# Side-chain swaps in a minibinder against a DUF4176 protein

The target is a DUF4176 domain-containing protein from Staphylococcaceae.

Target sequence: METIGSIIYLKEGSQKLMIINRGPIVEIENQKYMFDYSACKYPIGVVEDEIYYFNEENIDSVIFKGYSDQDEVRFQELFENMKQNLDSEIQRGEVTQQ

Starting binder sequence: GISFADLAEFYEMMIKQDPGPRARELLRLFRQFVAENPRPEIAVSEFLRLAQRFLEERGFARDFERVFGVR

Computed backbone of the complex, before any changes:
């Protein structure tokens, strides 16, 4: 899983995106969805309503790998365990551009 | 379900990254929530529901949405 601060391209996009969160939850029509990532446009950052949600399989390429240390390793262990144990009230988010 | 302690650790890490005076109070309140709700396991959705309610009652609804990644 990519770290916060990693810069990537999506398979369907030409915009550089910087990962800002892992495991964001979005509620759409009273249904909760969890994505692997959220990101903002690089280099402008977070601008109102311009946060991109996607999963590992949506990443085309990683241009820059963000910082990682033991805190990141522990975070990924906890996140992976949580993902494997999600209950039915939280669905996996999907980007339908295939 | 998932280990309650693991889930608490996960969200505590997210809170600790937030700078400023509201973040310190948010962390204190979150730790109080954890201490007042001892259990071995919980569903992720139920954990979030309980935490949200606890923080909302104490004036931290927006802080919950921002830091816990729930929109």
């Amino acid at each position: 899983m990519e770290t916060i601060g990693s810069i990537i391209y999506l398979k369907e996009g030409s915009q550089k995106l910087m990962i800002i969160n892992r495991g964001p939850i979005v509620e759409i029509e009273n249904q909760k969805y969890m994505f692997d990532y959220s990101a903002c446009k690089y280099p402008i950052g977070v601008v109102e309503d311009e946060i991109y949600y996607f999963n590992e399989e949506n990443i085309d390429s990683v241009i820059f790998k963000g910082y990682s240390d033991q805190d990141e390793v522990r975070f990924q262990e906890l996140f992976e365990n949580m993902k494997q144990n999600l209950d039915s009230e939280i669905q996996r988010g999907e980007v339908t551009q295939q | 379900g998932i280990s309650f302690a693991d889930l608490a650790e996960f969200y505590e890490m997210m809170i600790k990254q937030d700078p400023g005076p509201r973040a310190r109070e948010l962390l204190r309140l979150f730790r109080q929530f954890v201490a007042e709700n001892p259990r071995p396991e919980i569903a992720v959705s139920e954990f979030l529901r309980l935490a949200q309610r606890f923080l909302e009652e104490r004036g931290f609804a927006r802080d919950f949405e921002r830091v816990f990644g729930v929109r």

All structures and effects described here are computed rather than measured, each effect resting on a model's assessment of the predicted interface.

## I2→Q

If the binder is given I2→Q, it is expected to bind the target about as well as before. I2, in the binder's N-terminal loop, rests against target N81 and M82, while glutamine keeps only the M82 contact. The position appears to tolerate a polar side chain. The starting sequence remains the working design.

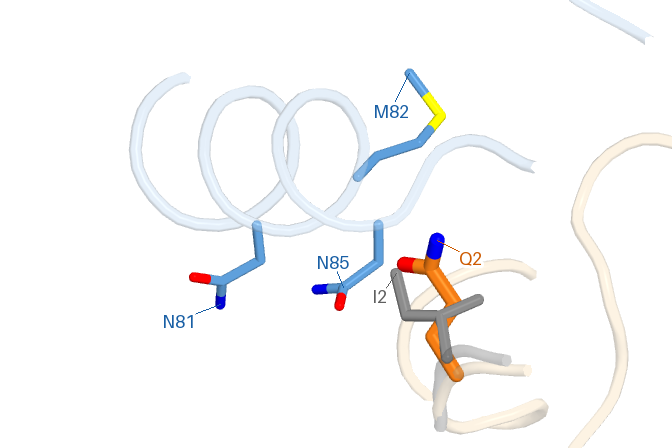
I2→Q, with the old side chain in gray, the new one in orange, and target N81, M82 and N85 in blue. Only one of the repeated predictions is pictured each time, with dashes for its possible hydrogen bonds; a bond that most other predictions lack is treated as absent in the text.

## E9→D

The E9→D mutant is predicted to bind less strongly than the working design. In binder helix 1, E9 forms a salt bridge with target R74 and lies against L78. Aspartate keeps the charge but is a methylene shorter, so reach may matter, although the mutant cannot be placed reliably on the target. E9 stays.

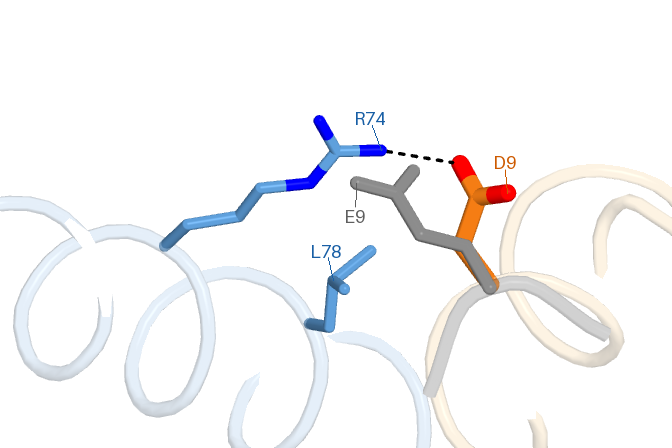
E9→D beside target R74 and L78.

## I2→V

I2→V has essentially no effect on predicted binding. The smaller valine touches target N85 instead of N81 and M82, suggesting that these light contacts are interchangeable. The swap is not kept.

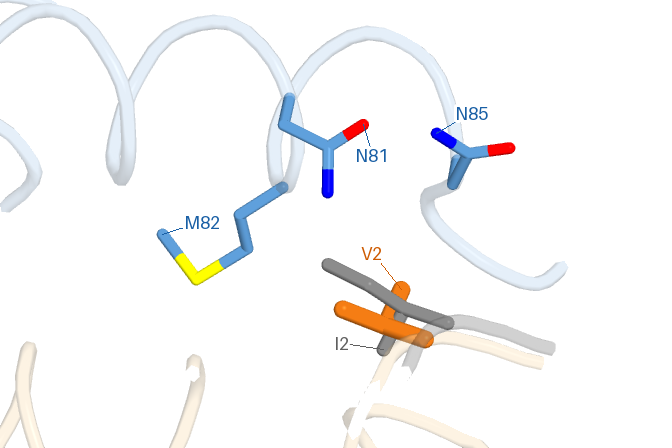
I2→V with target N81, M82 and N85.

## I2→K and R71→M

Against the working design, the mutant carrying I2→K and R71→M loses on predicted affinity. Before the swaps, I2 meets target N81 and M82, and the binder's C-terminal R71 makes backbone hydrogen bonds with target strand residues I25 and E27. The mutant's binding geometry is uncertain, so contacts cannot explain the loss or assign it to either swap. Both are dropped.

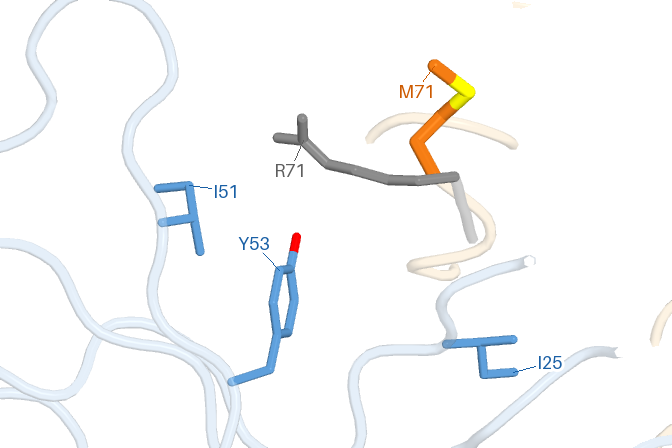
R71→M with target I25, I51 and Y53.

## A43→E and V44→I

With A43→E and V44→I, computed binding is on par with that of the working design. In binder helix 3, isoleucine preserves valine's contacts with target M82, L86 and I90 and its backbone hydrogen bond to D87. In the preceding loop, E43 still touches target D87 but brings a like charge close, and binder V70 loses contact with target I25. These changes may be minor or may offset one another. Neither swap is retained.

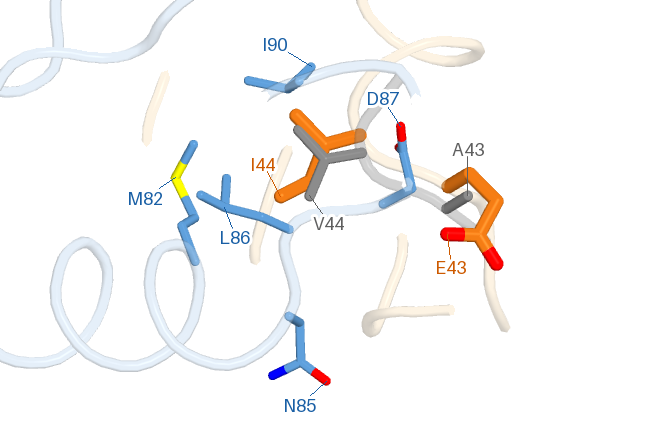
A43→E and V44→I with target M82, N85, L86, D87 and I90.

## I2→Q and V44→L

Introducing I2→Q and V44→L into the binder raises its predicted affinity. Q2 now lies against target M82 and N85 and hydrogen-bonds to their backbone, which an isoleucine side chain cannot do. L44 gives up target L86 but keeps M82, I90 and the backbone bond to D87. Because I2→Q alone is neutral, the gain seems to need leucine, either by itself or by helping glutamine reach its partners. Both swaps enter the working design.

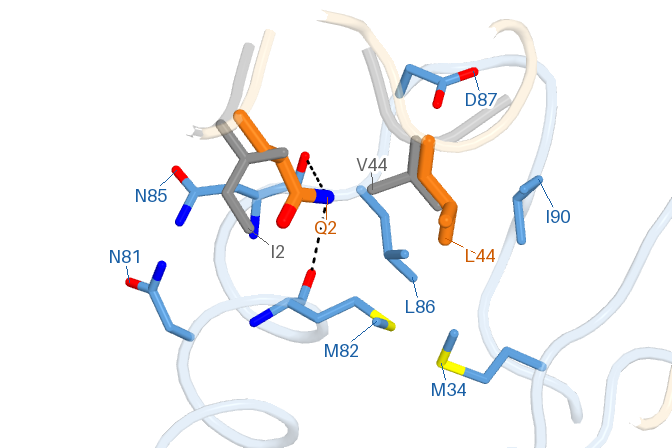
I2→Q and V44→L among target residues including M82, N85, D87 and I90.

## Q2→R and R71→M

Given Q2→R and R71→M, the binder is expected to bind far worse. R2 loses glutamine's hydrogen bonds and finds no stable partner, while M71 keeps the backbone pairing with target I25 and touches P24. Hydrogen bonds appear elsewhere, but the backbones of binder L44 and S45 release target D87, and binder M13 leaves target D71. The losses at position 2 and target D87 plausibly matter, though neither swap is isolated. Both are discarded.

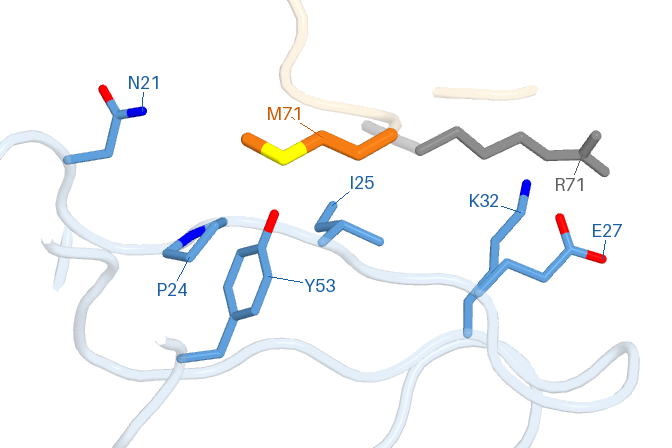
R71→M near target P24, I25 and E27.

## F10→W

The F10→W mutant is predicted to bind far less strongly than the working design. F10 projects from binder helix 1 into a hydrophobic patch formed by target F75, L78, F79 and M82. Tryptophan meets the same residues, but binder L7 loses target M82, suggesting that the larger ring disturbs a close fit. F10 stays.

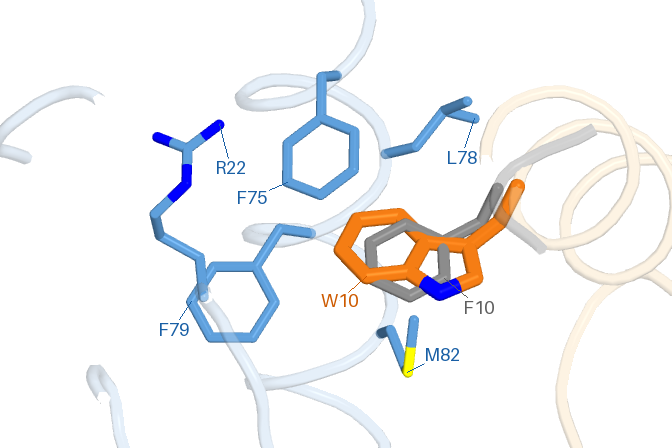
F10→W with target R22, F75, L78, F79 and M82.

## A23→S

A23→S leaves modelled binding about the same. Neither residue at this position in binder helix 2 makes lasting contact with the target, which probably explains the tolerance. A new contact between binder M14 and target F75 brings no evident gain, and A23 stays.

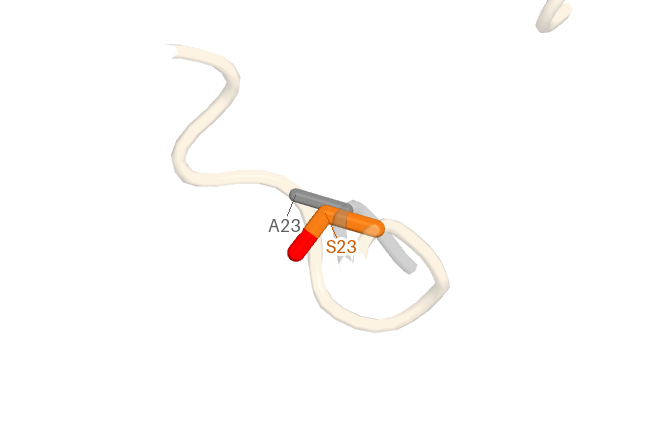
A23→S, with no target residue close enough to draw.

## Y11→D

Against the working design, the Y11→D mutant loses heavily on predicted affinity. Y11, in binder helix 1, only grazes target I25 and M82, and the mutant has no reliably modelled placement, so contacts explain little. Tyrosine may support the binder's own fold, or a charge may be costly beside these nonpolar residues. Y11 is retained.

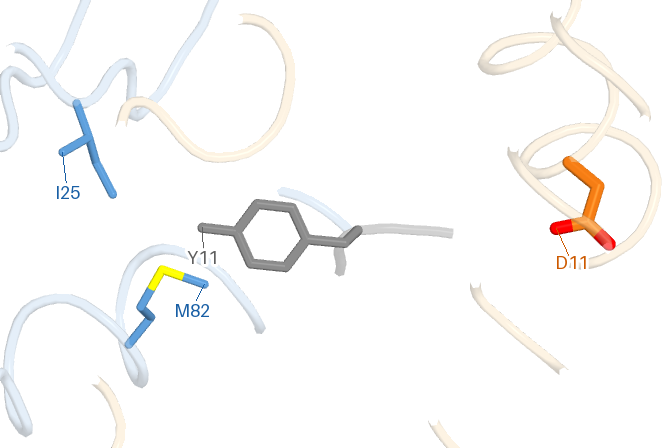
Y11→D, with the mutant laid onto the earlier design's pose, near target I25 and M82.

## G69→I

For the G69→I mutant, computed binding is stronger than that of the working design. G69, in the binder's C-terminal loop, pairs with the backbone of target I25. Isoleucine instead leans against target K32, while binder V70 takes over the I25 pairing and touches target V26. Binder R71 loses its bond to I25, and binder M13 leaves target D71. The branched side chain may stiffen the tail along the target strand while adding nonpolar contact. The swap is carried forward.

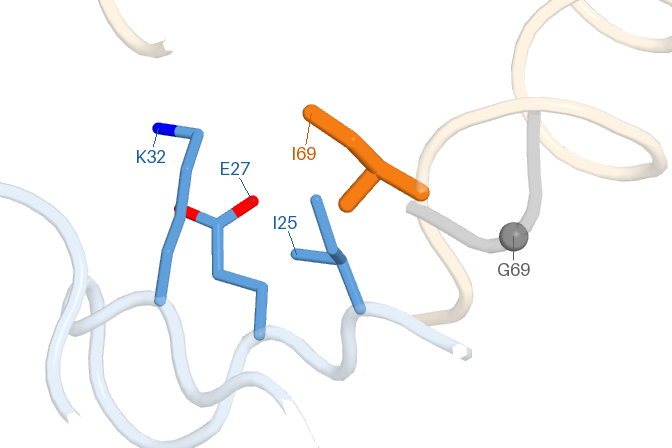
G69→I, with the old binder laid onto the new pose, beside target I25, E27 and K32.

## L48→F

Introducing L48→F sharply lowers predicted affinity. L48, in binder helix 3, just brushes target I25 and I90, and phenylalanine engages both more fully. However, binder Q2 loses its hydrogen bond to target N85, and binder A43 and L44 lose their holds on target D87. The extra bulk may shift the binder away from these anchors. L48 stays.

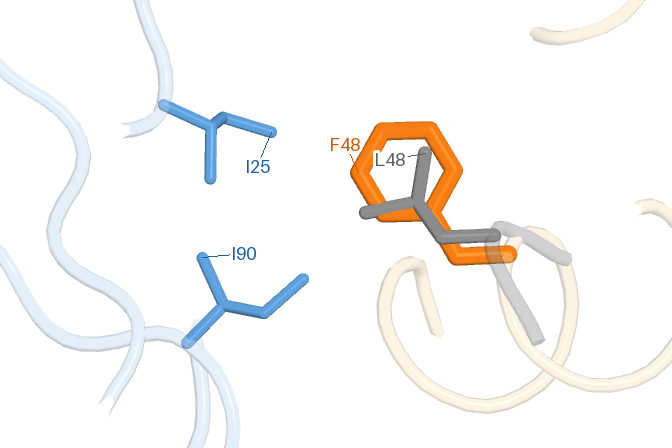
L48→F with target I25 and I90.

## F68→M

If the binder receives F68→M, it is predicted to bind worse. F68, in binder helix 4, hardly reaches target I25, whereas M68 pairs with its backbone. Meanwhile binder I69 loses target K32, and binder V70 loses both its contact with target V26 and its backbone bond to E27. The new bond seems a poor trade for the tail's earlier arrangement, and F68 is kept.

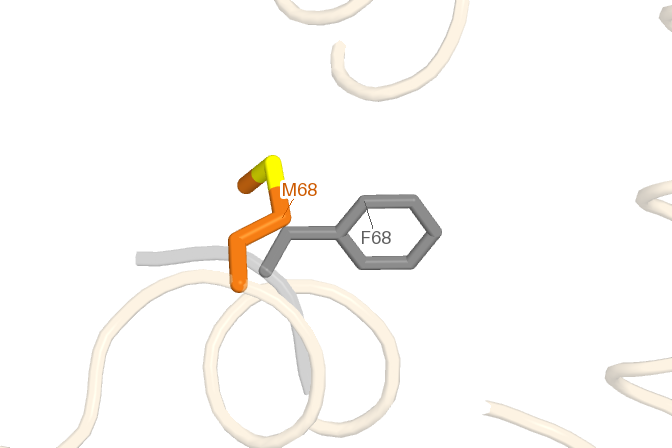
F68→M, with no target residue near enough to show.

## F10→I and A43→Y

The mutant with F10→I and A43→Y is expected to bind far less strongly than the working design. I10 contacts target F75, L78 and M82 but no longer reaches F79, while Y43 still touches target D87. Hydrogen bonds from binder Q2 to target M82 and from binder L44 to target D87 disappear. An underfilled hydrophobic patch is a plausible cause, but tyrosine's bulk could contribute. Neither swap is adopted.

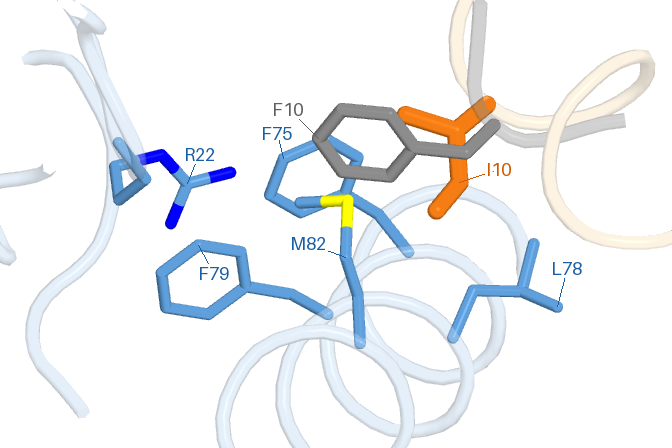
F10→I with target R22, F75, L78, F79 and M82.

## L7→V and S45→A

Together, L7→V and S45→A greatly weaken predicted binding. In binder helix 1, V7 retains the contact with target M82. In helix 3, A45 still meets target E89 and I90 but lacks serine's side-chain and backbone hydrogen bonds to D87. Binder A43 and L44 also let go of D87, and the tail's contacts rearrange. Removing the hydroxyl may unravel the network around this carboxylate, although the swaps are not separated. Both are dropped.

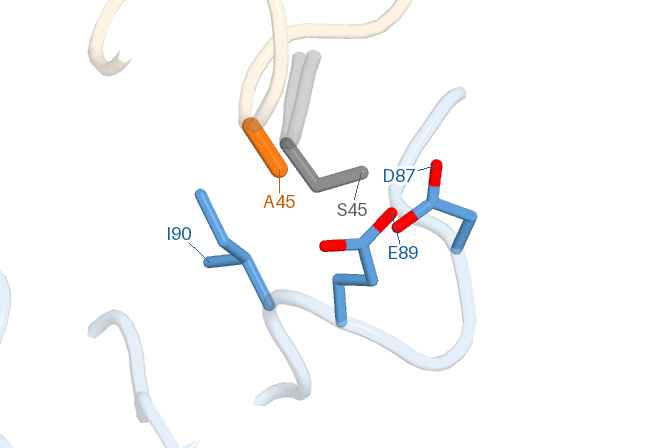
S45→A beside target D87, E89 and I90.

## M14→K

Against the working design, the M14→K mutant wins on predicted affinity. In binder helix 1, lysine keeps methionine's contact with target F75 and adds hydrogen bonds to target N21 and the backbone of R22. Binder M13 also regains target D71. Lysine appears to suit this border between nonpolar and polar surface, offering a hydrocarbon stem and an amine tip. The swap joins the working design.

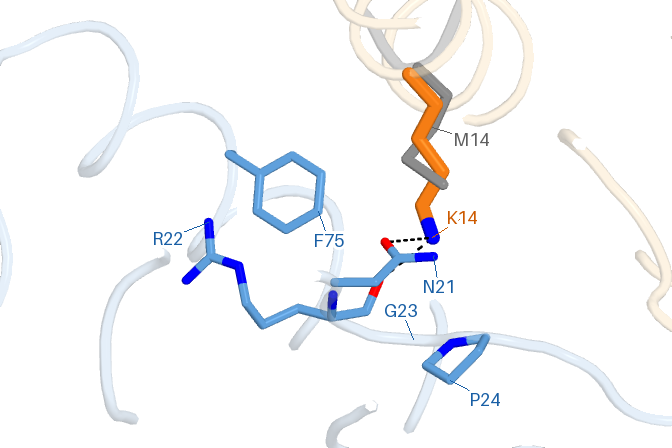
M14→K with target N21, R22, G23, P24 and F75.

## V70→L

For the V70→L mutant, computed binding is on par with that of the working design. L70 keeps the tail's backbone bonds to target I25 and E27 but loses contact with V26, suggesting that the backbone matters more here than the exact side chain. V70 stays.

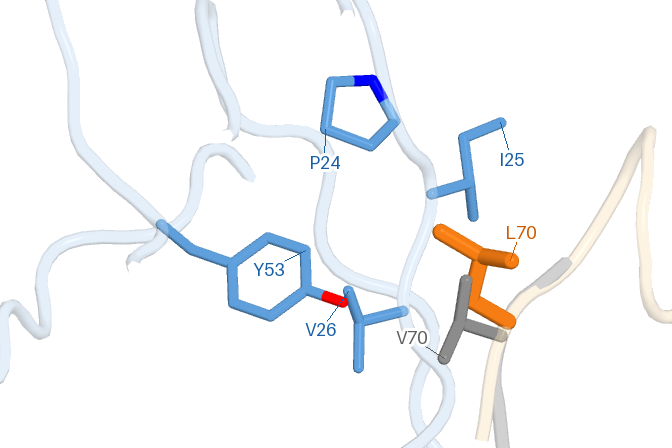
V70→L with target P24, I25, V26 and Y53.

## The design with I2→Q, M14→K, V44→L and G69→I

The best design overall carries these four swaps and is predicted to bind far better than the start, with a confidently modelled interface.

Final binder sequence: GQSFADLAEFYEMKIKQDPGPRARELLRLFRQFVAENPRPEIALSEFLRLAQRFLEERGFARDFERVFIVR

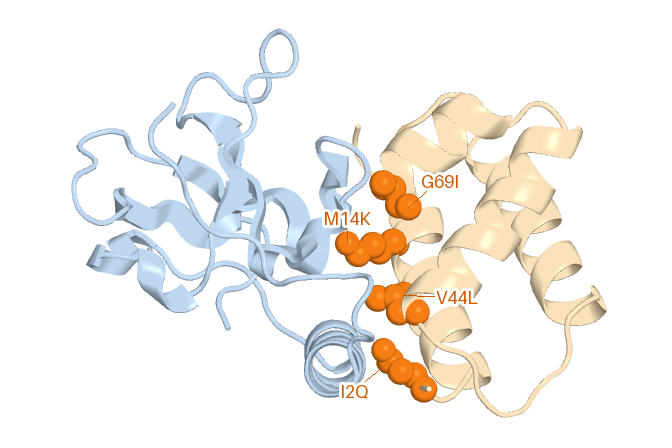
The final complex, with the target in pale blue, the binder in pale orange and side chains that differ from the start as orange spheres.

## What the target wants from a binder

The predictions favor a closely fitted hydrophobic center, with binder F10 against target F75, L78, F79 and M82, flanked by binder L7 and M13. At its rim, they favor glutamate at binder position 9 to reach target R74, and lysine at 14 to span from target F75 to N21 and R22.

Target D87 appears to want hydrogen bonds from binder S45 and the backbone of position 44, where leucine is favored in combination with Q2. Several of the largest predicted losses share the breaking of that backbone bond. Along target I25 to E27, the predictions favor backbone pairing by the binder's tail, with isoleucine at 69 and either valine or leucine at 70.

In the binder, they argue against enlarging F10 or L48, shortening E9, and replacing the aromatic Y11 with aspartate or F68 with methionine. F10→I with A43→Y, L7→V with S45→A, and a basic residue at position 2 with R71→M are disfavored as pairs. A new contact seems to help most when the anchors at target D87 and along the strand survive.